Scientist: What surface of the target does this binder cover?

Colleague: Mostly a patch of strands and neighbouring loops, mixing hydrophobic and polar side chains, on a FeoA-like domain protein from Clostridia, a family associated with ferrous iron transport. The binder is a nanobody. Structures and effects alike come from comparing computed models, not from measurement.

Scientist: The target sequence is: MSHVFSLAKLKIGQIGEIVELKENGKTTIMSEKLGIAKGMSVIVLQQAVDWLVQIGSSQITLSKEMLNNIQVKEANI

The starting nanobody is: DVQLVESGGGLVQAGGSLGLSCAASGTISSNNVMGWYRQAPGKQREMVATSNSDGNTGYADSAKGRFTISRDNAKNTVYLQMNSLKPEDTAVYYCNYLAPTRNGPFQTYWGQGTQVTVSS

Backbone model:
């Protein structure tokens, strides 16, 4: 069973699978407007003040708050 | 299906430079992510550098300042220029290709690997 953790703990270039989106207004907007859902893969591209990630085919800039609202498990390679 | 062909590995003296290339062929997806990973004997495979189709790049701490990833989207080819090589960079270097899926995990493809050996 893979360990579940906040997206904020994923390293650059590491692949995660989204297992949970913590419910709040911001994550609801993201899931509805950007098509982000459980089961999608995420890879961290850059860790600046806000992070650049790719989720599916979408490149998204996420605040630290939003990173902590997305729970992932490490994808096997 | 995606096929990956790496080239450019070899033996080089410490402090030297080496360039790797990886050409992807087959069913090429838009918004793919390509990159280089490496595995030294007795160690787990680790990320070295990644590049998405828009040219955004990411680097492991061990690669920053020494390695540069670039890509030619017209040729579906990614390159890794490795400068200031150290014996610790000795590993098999693997090309990686991540294809987005509709609402699921990336489809992941790996090359066969190319050996890089850095002698002291």
């Amino acid at each position: 069973m893979s360990h579940v953790f906040s997206l904020a703990k994923l390293k650059i270039g590491q692949i995660g699978e989204i297992v949970e989106l913590k419910e709040n207004g911001k994550t609801t907007i993201m899931s509805e407007k950007l098509g982000i859902a459980k089961g999608m893969s995420v890879i961290v591209l850059q860790q600046a003040v806000d992070w650049l990630v790719q989720i599916g085919s979408s490149q998204i800039t996420l605040s630290k708050e939003m990173l902590n609202n997305i729970q992932v498990k490490e994808a096997n390679i | 299906d995606v096929q990956l062909v790496e080239s450019g590995g070899g033996l080089v003296q410490a402090g030297g430079s080496l360039g790797l290339s990886c050409a992807a062929s087959g069913t090429i997806s838009s918004n793919n992510v390509m990159g280089w990973y490496r595995q030294a004997p007795g160690k787990q495979r680790e990320m070295v550098a990644t590049s998405n189709s828009d040219g955004n790049t990411g680097y492991a701490d061990s690669a920053k300042g020494r390695f540069t990833i670039s890509r030619d989207n017209a040729k579906n080819t990614v390159y890794l220029q490795m400068n200031s090589l150290k014996p610790e960079d000795t590993a098999v270097y693997y090309c990686n290709y991540l294809a987005p899926t509709r609402n699921g995990p990336f489809q992941t493809y790996w090359g066969q690997g190319t050996q890089v050996t850095v002698s002291s």

I number each chain sequentially, without an antibody scheme, and call the best design so far the template. The first round changes the nanobody's Gly104 to Asn and Pro105 to Lys, in CDR3, where both only graze the target around Gly39 and Ser41. Is that a predicted improvement or a regression?

Colleague: An improvement, and it becomes the template. Asn104 rests against target Met40 and forms a backbone hydrogen bond with Ser41. Lys105 makes a salt bridge to target Glu17 and a hydrogen bond to Gly39's backbone. These polar links probably anchor the loop, though the substitutions can't be credited separately.

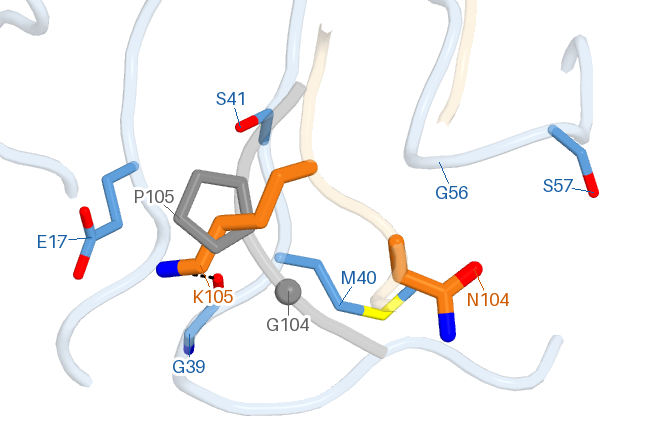
Gly104 to Asn and Pro105 to Lys near target Glu17, Gly39, Met40 and Ser41, with old side chains gray, new ones orange and target residues blue. These views use one predicted model apiece and draw its polar contacts as dashes; the discussion ignores those that don't recur across predictions.

Scientist: Next come Lys105 to Tyr and Phe106 to Ser. Lys105 pairs with target Glu17, while Phe106 lies against target Ile15, Ser41, Val42, Ile43, Gln54 and Gly56. Would this bind better or worse?

Colleague: Far worse, by prediction, with no reliable pose. Losing both the charge and the broadly packed ring is the likely cause.

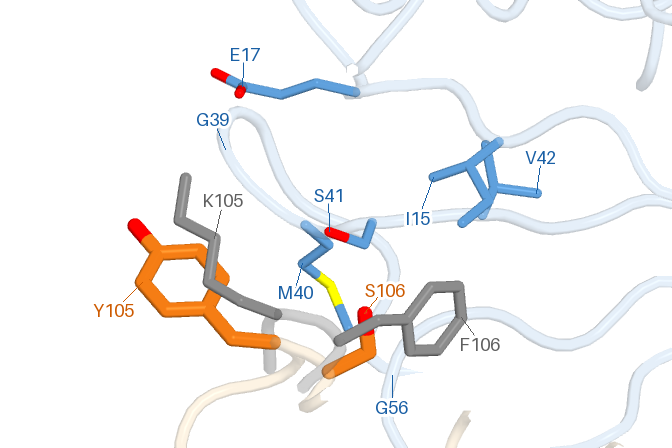
Lys105 to Tyr and Phe106 to Ser, overlaid on the template's pose near target Ile15, Glu17 and Val42.

Scientist: Take Phe106 to Asp with Asn31 to Ser, in CDR1, where Asn31's backbone hydrogen-bonds to target Gln54. Is binding predicted to be stronger?

Colleague: No, it appears much weaker, and the binder's placement is uncertain. A carboxylate probably suits the ring's largely nonpolar site poorly.

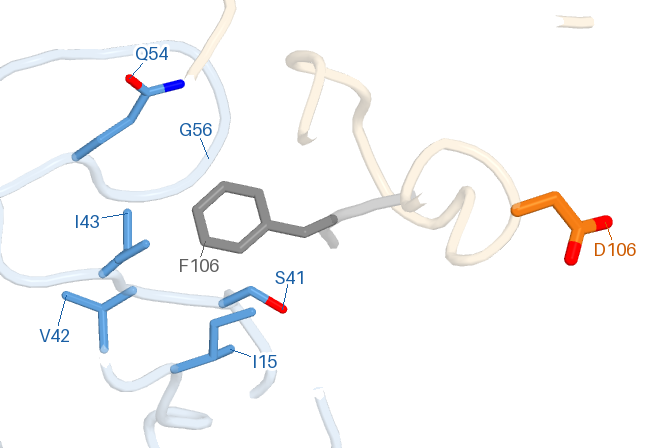
Phe106 to Asp, overlaid on the template's pose near target Ile15, Val42 and Ile43.

Scientist: Does Asn31 to Tyr with Val33 to Thr strengthen binding? Asn31 bonds to target Gln54, and Val33 touches target Leu45.

Colleague: No, predicted binding gets far weaker, without a dependable pose. Tyrosine may crowd the site, or threonine may be too polar beside leucine.

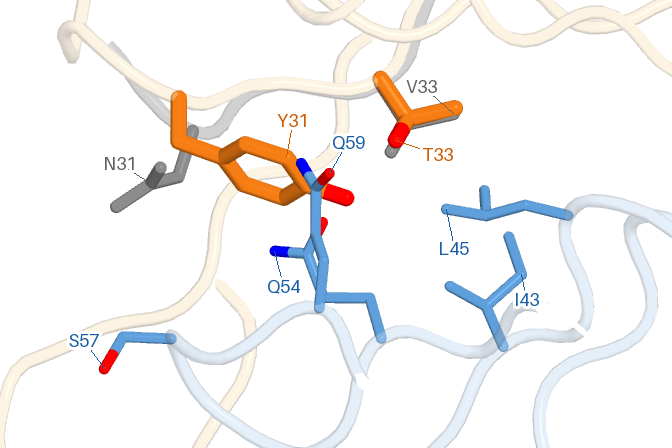
Asn31 to Tyr and Val33 to Thr, overlaid on the template's pose near target Leu45 and Gln54.

Scientist: Now Asn52 to His, in CDR2, with Lys105 to Tyr. Asn52 touches target Leu45 and hydrogen-bonds to Gln59; Lys105 holds the salt bridge. Improvement or regression?

Colleague: A large predicted regression, with no trustworthy pose. Tyrosine cannot replace the charge, though histidine may also fit badly.

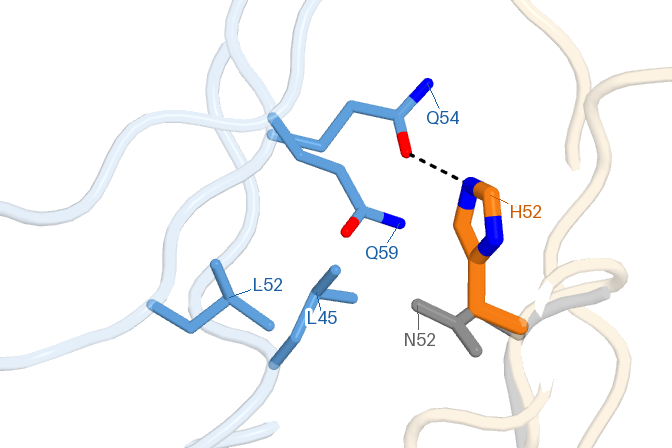
Asn52 to His near target Leu45 and Gln59.

Scientist: How would Asn56 to Thr with Gly58 to Ala compare? Asn56 rests on target Gln46 and Leu52, and Gly58 hardly reaches target Ile12 and Leu45.

Colleague: Worse than the template in the model. Ala58 meets target Ile12, but Thr56 keeps only Gln46, and the binder's Asn52 leaves target Leu45. The lost packing seems to outweigh the gain.

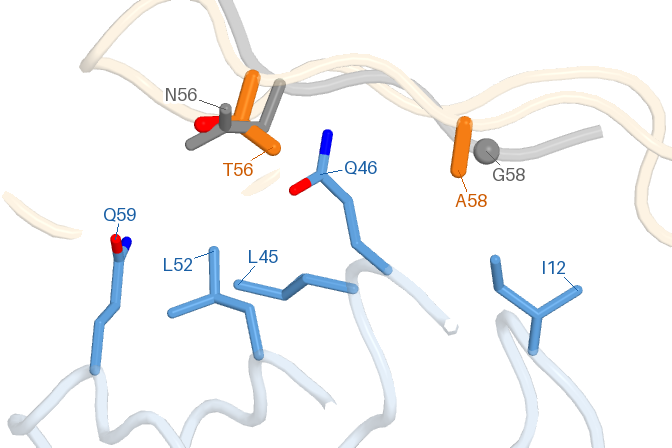
Asn56 to Thr and Gly58 to Ala near target Ile12, Gln46 and Leu52.

Scientist: Is stronger binding predicted for Pro100 to Arg with Phe106 to Trp? Pro100 sits on target Gly56 and Ser57, which border the Phe106 site.

Colleague: No, it appears far weaker, and no convincing pose emerges. Either larger side chain might overfill the space.

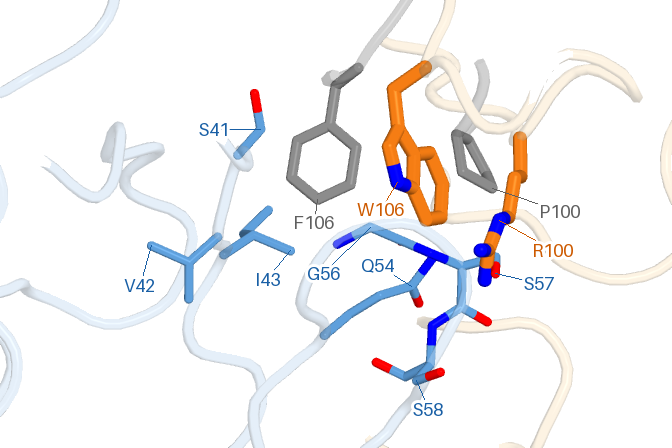
Pro100 to Arg and Phe106 to Trp, overlaid on the template's pose near target Ile43, Gly56 and Ser57.

Scientist: Does Asn56 to Thr with Lys105 to Leu strengthen binding? The old residues contact target Gln46 and Leu52, and Glu17 and Gly39, respectively.

Colleague: No, modelled binding weakens greatly and the pose is uncertain. Thr56 kept a pose earlier, so suspicion falls on leucine, which cannot pair with glutamate.

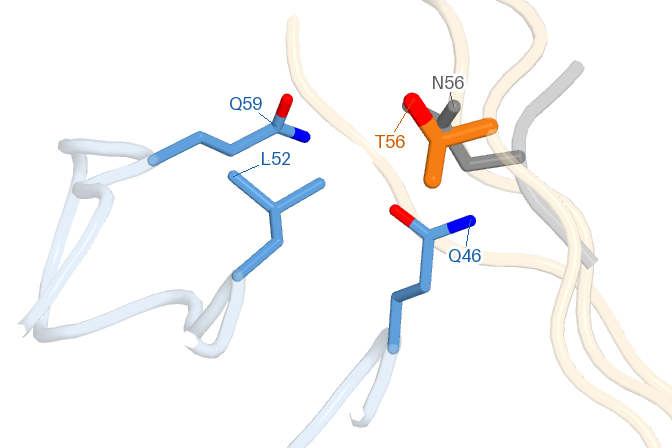
Asn56 to Thr near target Gln46 and Leu52.

Scientist: And Val33 to Ser with Lys105 to Leu, at the contacts with target Leu45 and Glu17? Improvement or regression?

Colleague: A large predicted regression, again with no firm placement. Every Lys105 replacement has fared this way, suggesting its charge matters, although each came with another substitution.

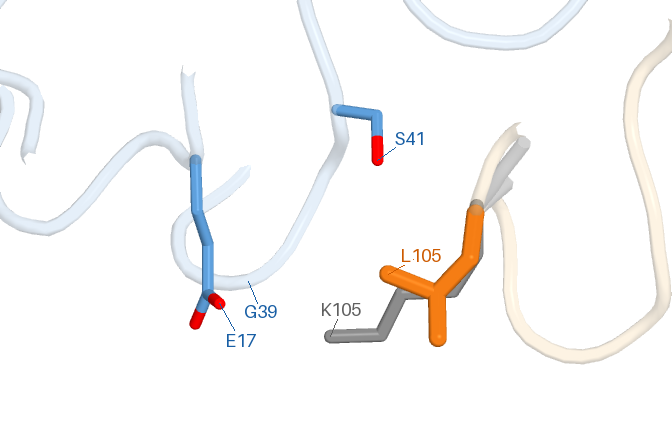
Lys105 to Leu near target Glu17 and Gly39.

Scientist: Consider Val33 to Ile and Asn104 to Gly. Val33 touches target Leu45; Asn104 meets target Met40 and bonds to Ser41. Better or worse?

Colleague: Better, by prediction, so both enter the template. Ile33 reaches target Ile43 and Gln54, perhaps filling the space more fully. Gly104 loses the Met40 contact but keeps the backbone bond, which needs no side chain.

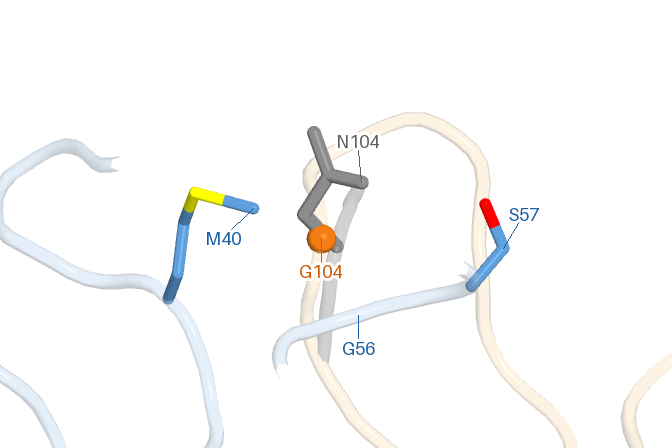
Asn104 to Gly near target Met40.

Scientist: What of Thr57 to Tyr with Gly58 to Leu? Thr57's backbone bonds to target Gln46, and Gly58 skims target Ile12 and Leu45. Is predicted binding stronger?

Colleague: Yes, it appears stronger, and both are carried forward. Tyr57 makes little contact, while Leu58 nestles against target Ile12, Val44 and Leu45. Covering that hydrophobic patch is the likelier benefit. The binder's Ile33 also trades target Ile43 for Leu45.

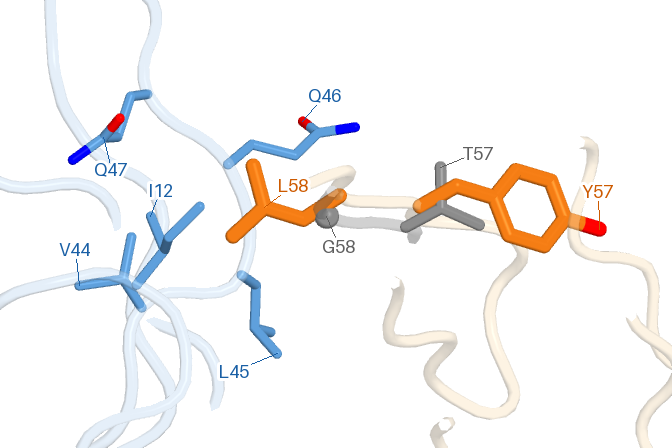
Thr57 to Tyr and Gly58 to Leu near target Ile12, Val44, Leu45 and Gln46.

Scientist: Does Ile33 to Thr with Pro100 to Thr strengthen binding? Ile33 lies on target Leu45 and Gln54, Pro100 on Gly56 and Ser57.

Colleague: No, predicted binding gets far weaker. Thr100 gains a hydrogen bond to target Gly56's backbone, but Thr33 only brushes Gln54. The pose shifts, and the binder's Asn31 and Tyr37 lose hydrogen bonds. Reduced packing or lost proline rigidity could be responsible.

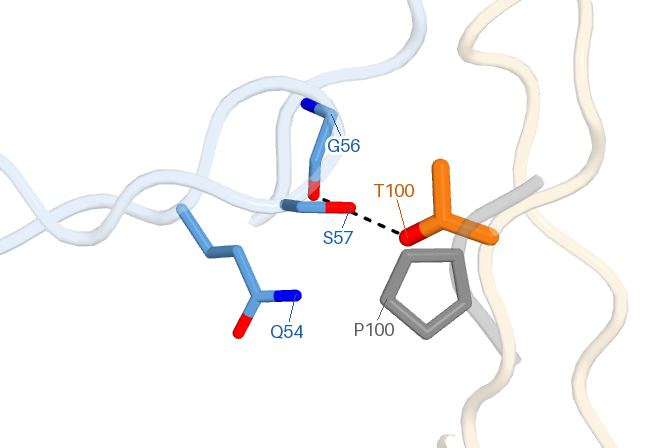
Pro100 to Thr near target Gly56 and Ser57.

Scientist: Then Ile33 to Ser and Phe106 to Tyr, from the contacts around target Leu45 and Ile43. Improvement or regression?

Colleague: A large predicted regression, with no credible pose. Serine probably leaves a gap, and tyrosine's hydroxyl may be hard to accommodate.

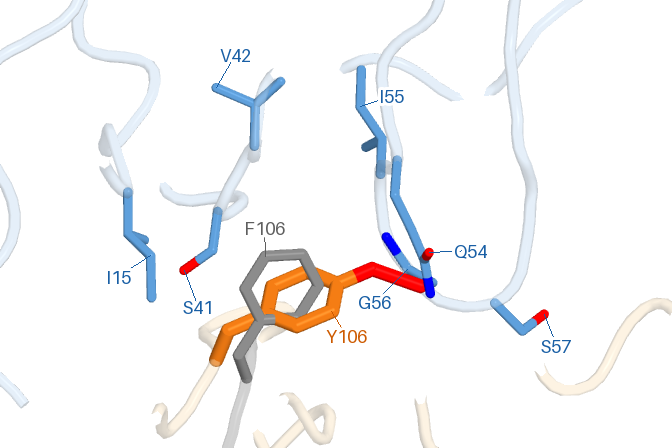
Phe106 to Tyr near target Ile15, Ser41 and Val42.

Scientist: Would Ile33 to Ala with Asp54 to Asn bind better or worse? Ile33 covers target Leu45 and Gln54; Asp54 scarcely meets target Gln59.

Colleague: Far worse in the model. Asn54 hydrogen-bonds to target Gln59, but Ala33 has no stable contact. The new bond apparently cannot repay the lost packing.

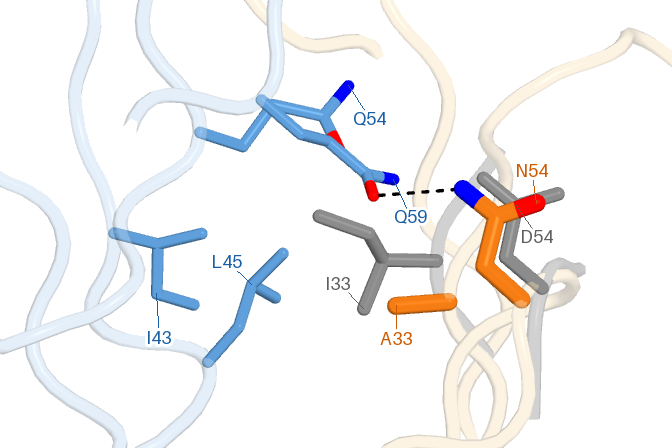
Ile33 to Ala and Asp54 to Asn near target Leu45, Gln54 and Gln59.

Scientist: Is Tyr59 to Ile with Gly104 to Thr predicted to bind more strongly? Tyr59 grazes target Ile12, and Gly104 has its backbone bond to target Ser41.

Colleague: No, it appears much weaker. Both contacts persist and Thr104 adds target Met40, while the binder's Asn31 loses its bond to target Gln59 and Asn52 leaves Leu45. These modest changes don't explain so large a drop.

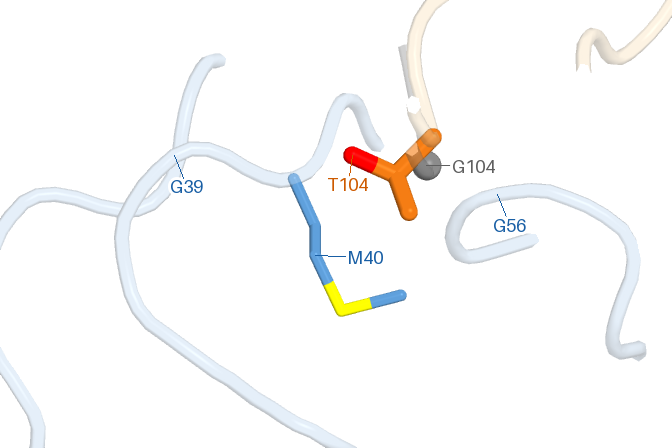
Gly104 to Thr near target Gly39 and Met40.

Scientist: Does Leu58 to Gly with Leu98 to Met strengthen binding? Leu58 covers target Ile12, Val44 and Leu45; Leu98 touches target Ile15.

Colleague: No, predicted binding gets weaker. Met98 retains its contact, but Gly58 leaves the patch nearly bare, which supports a role for leucine there.

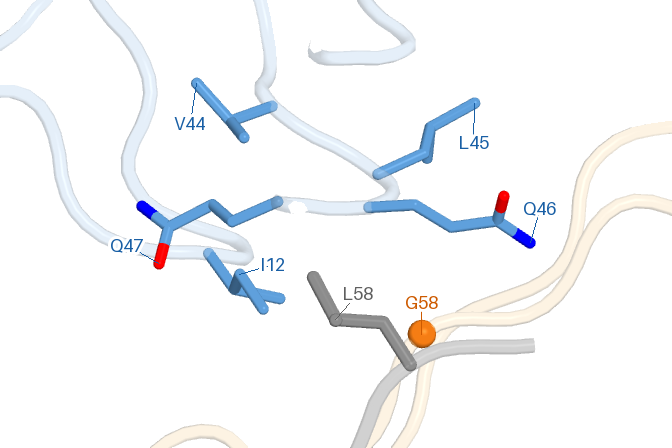
Leu58 to Gly near target Ile12, Val44 and Leu45.

Scientist: And Ile33 to Gly with Leu58 to Phe, both now touching target Leu45? Improvement or regression?

Colleague: A large predicted regression. Gly33 holds no lasting contact, and the binder's Asn31 loses bonds to target Gln54 and Gln59. Phe58 meets target Leu45, Gln46 and Leu52, leaving Ile12 and Val44. Either the gap or the redirected bulk could be costly.

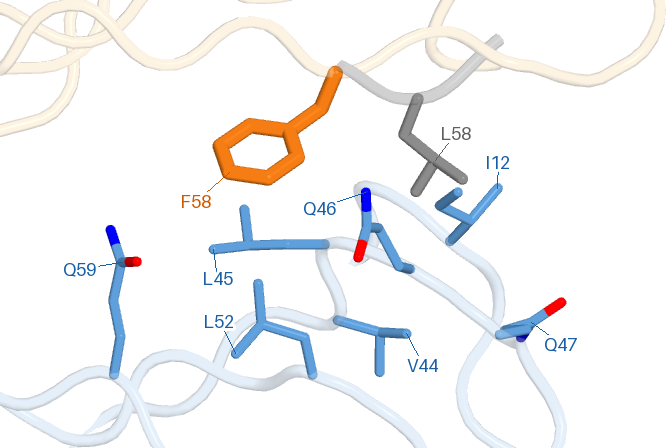
Leu58 to Phe near target Ile12, Val44, Leu45, Gln46 and Leu52.

Scientist: Which design is best overall?

Colleague: The one carrying Val33 to Ile, Thr57 to Tyr, Gly58 to Leu and Pro105 to Lys. It is predicted to bind far better than the start, with a confidently modelled interface: DVQLVESGGGLVQAGGSLGLSCAASGTISSNNIMGWYRQAPGKQREMVATSNSDGNYLYADSAKGRFTISRDNAKNTVYLQMNSLKPEDTAVYYCNYLAPTRNGKFQTYWGQGTQVTVSS

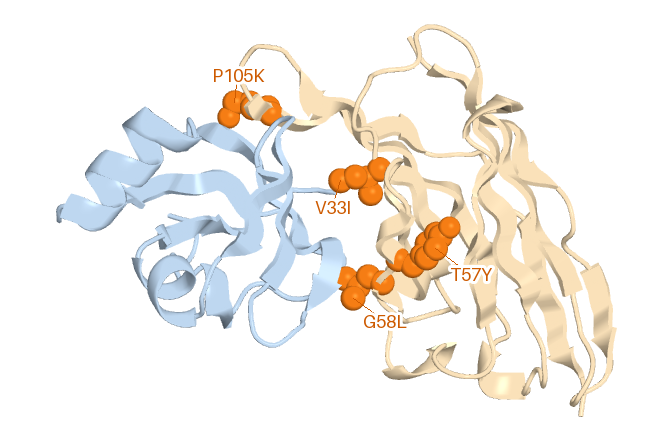
The final complex, with the target pale blue, the binder pale orange and side chains differing from the start as orange spheres.

Scientist: So what does this target want from a binder?

Colleague: The predictions favor Phe106 over target Ile15, Val42 and Ile43, a positive Lys105 beside target Glu17, and branched hydrophobic side chains at 33 and 58 around target Leu45. Gly104 suffices for the backbone bond to target Ser41. The binder's Asn31, Asn56 and Pro100, with framework Tyr37, Met47 and Trp110, supply supporting contacts.

They disfavor small or polar residues at 33, uncharged ones at 105, replacing Phe106 even with another aromatic, and trading packing for a lone hydrogen bond. Since all substitutions came in pairs, each single-position preference remains an inference.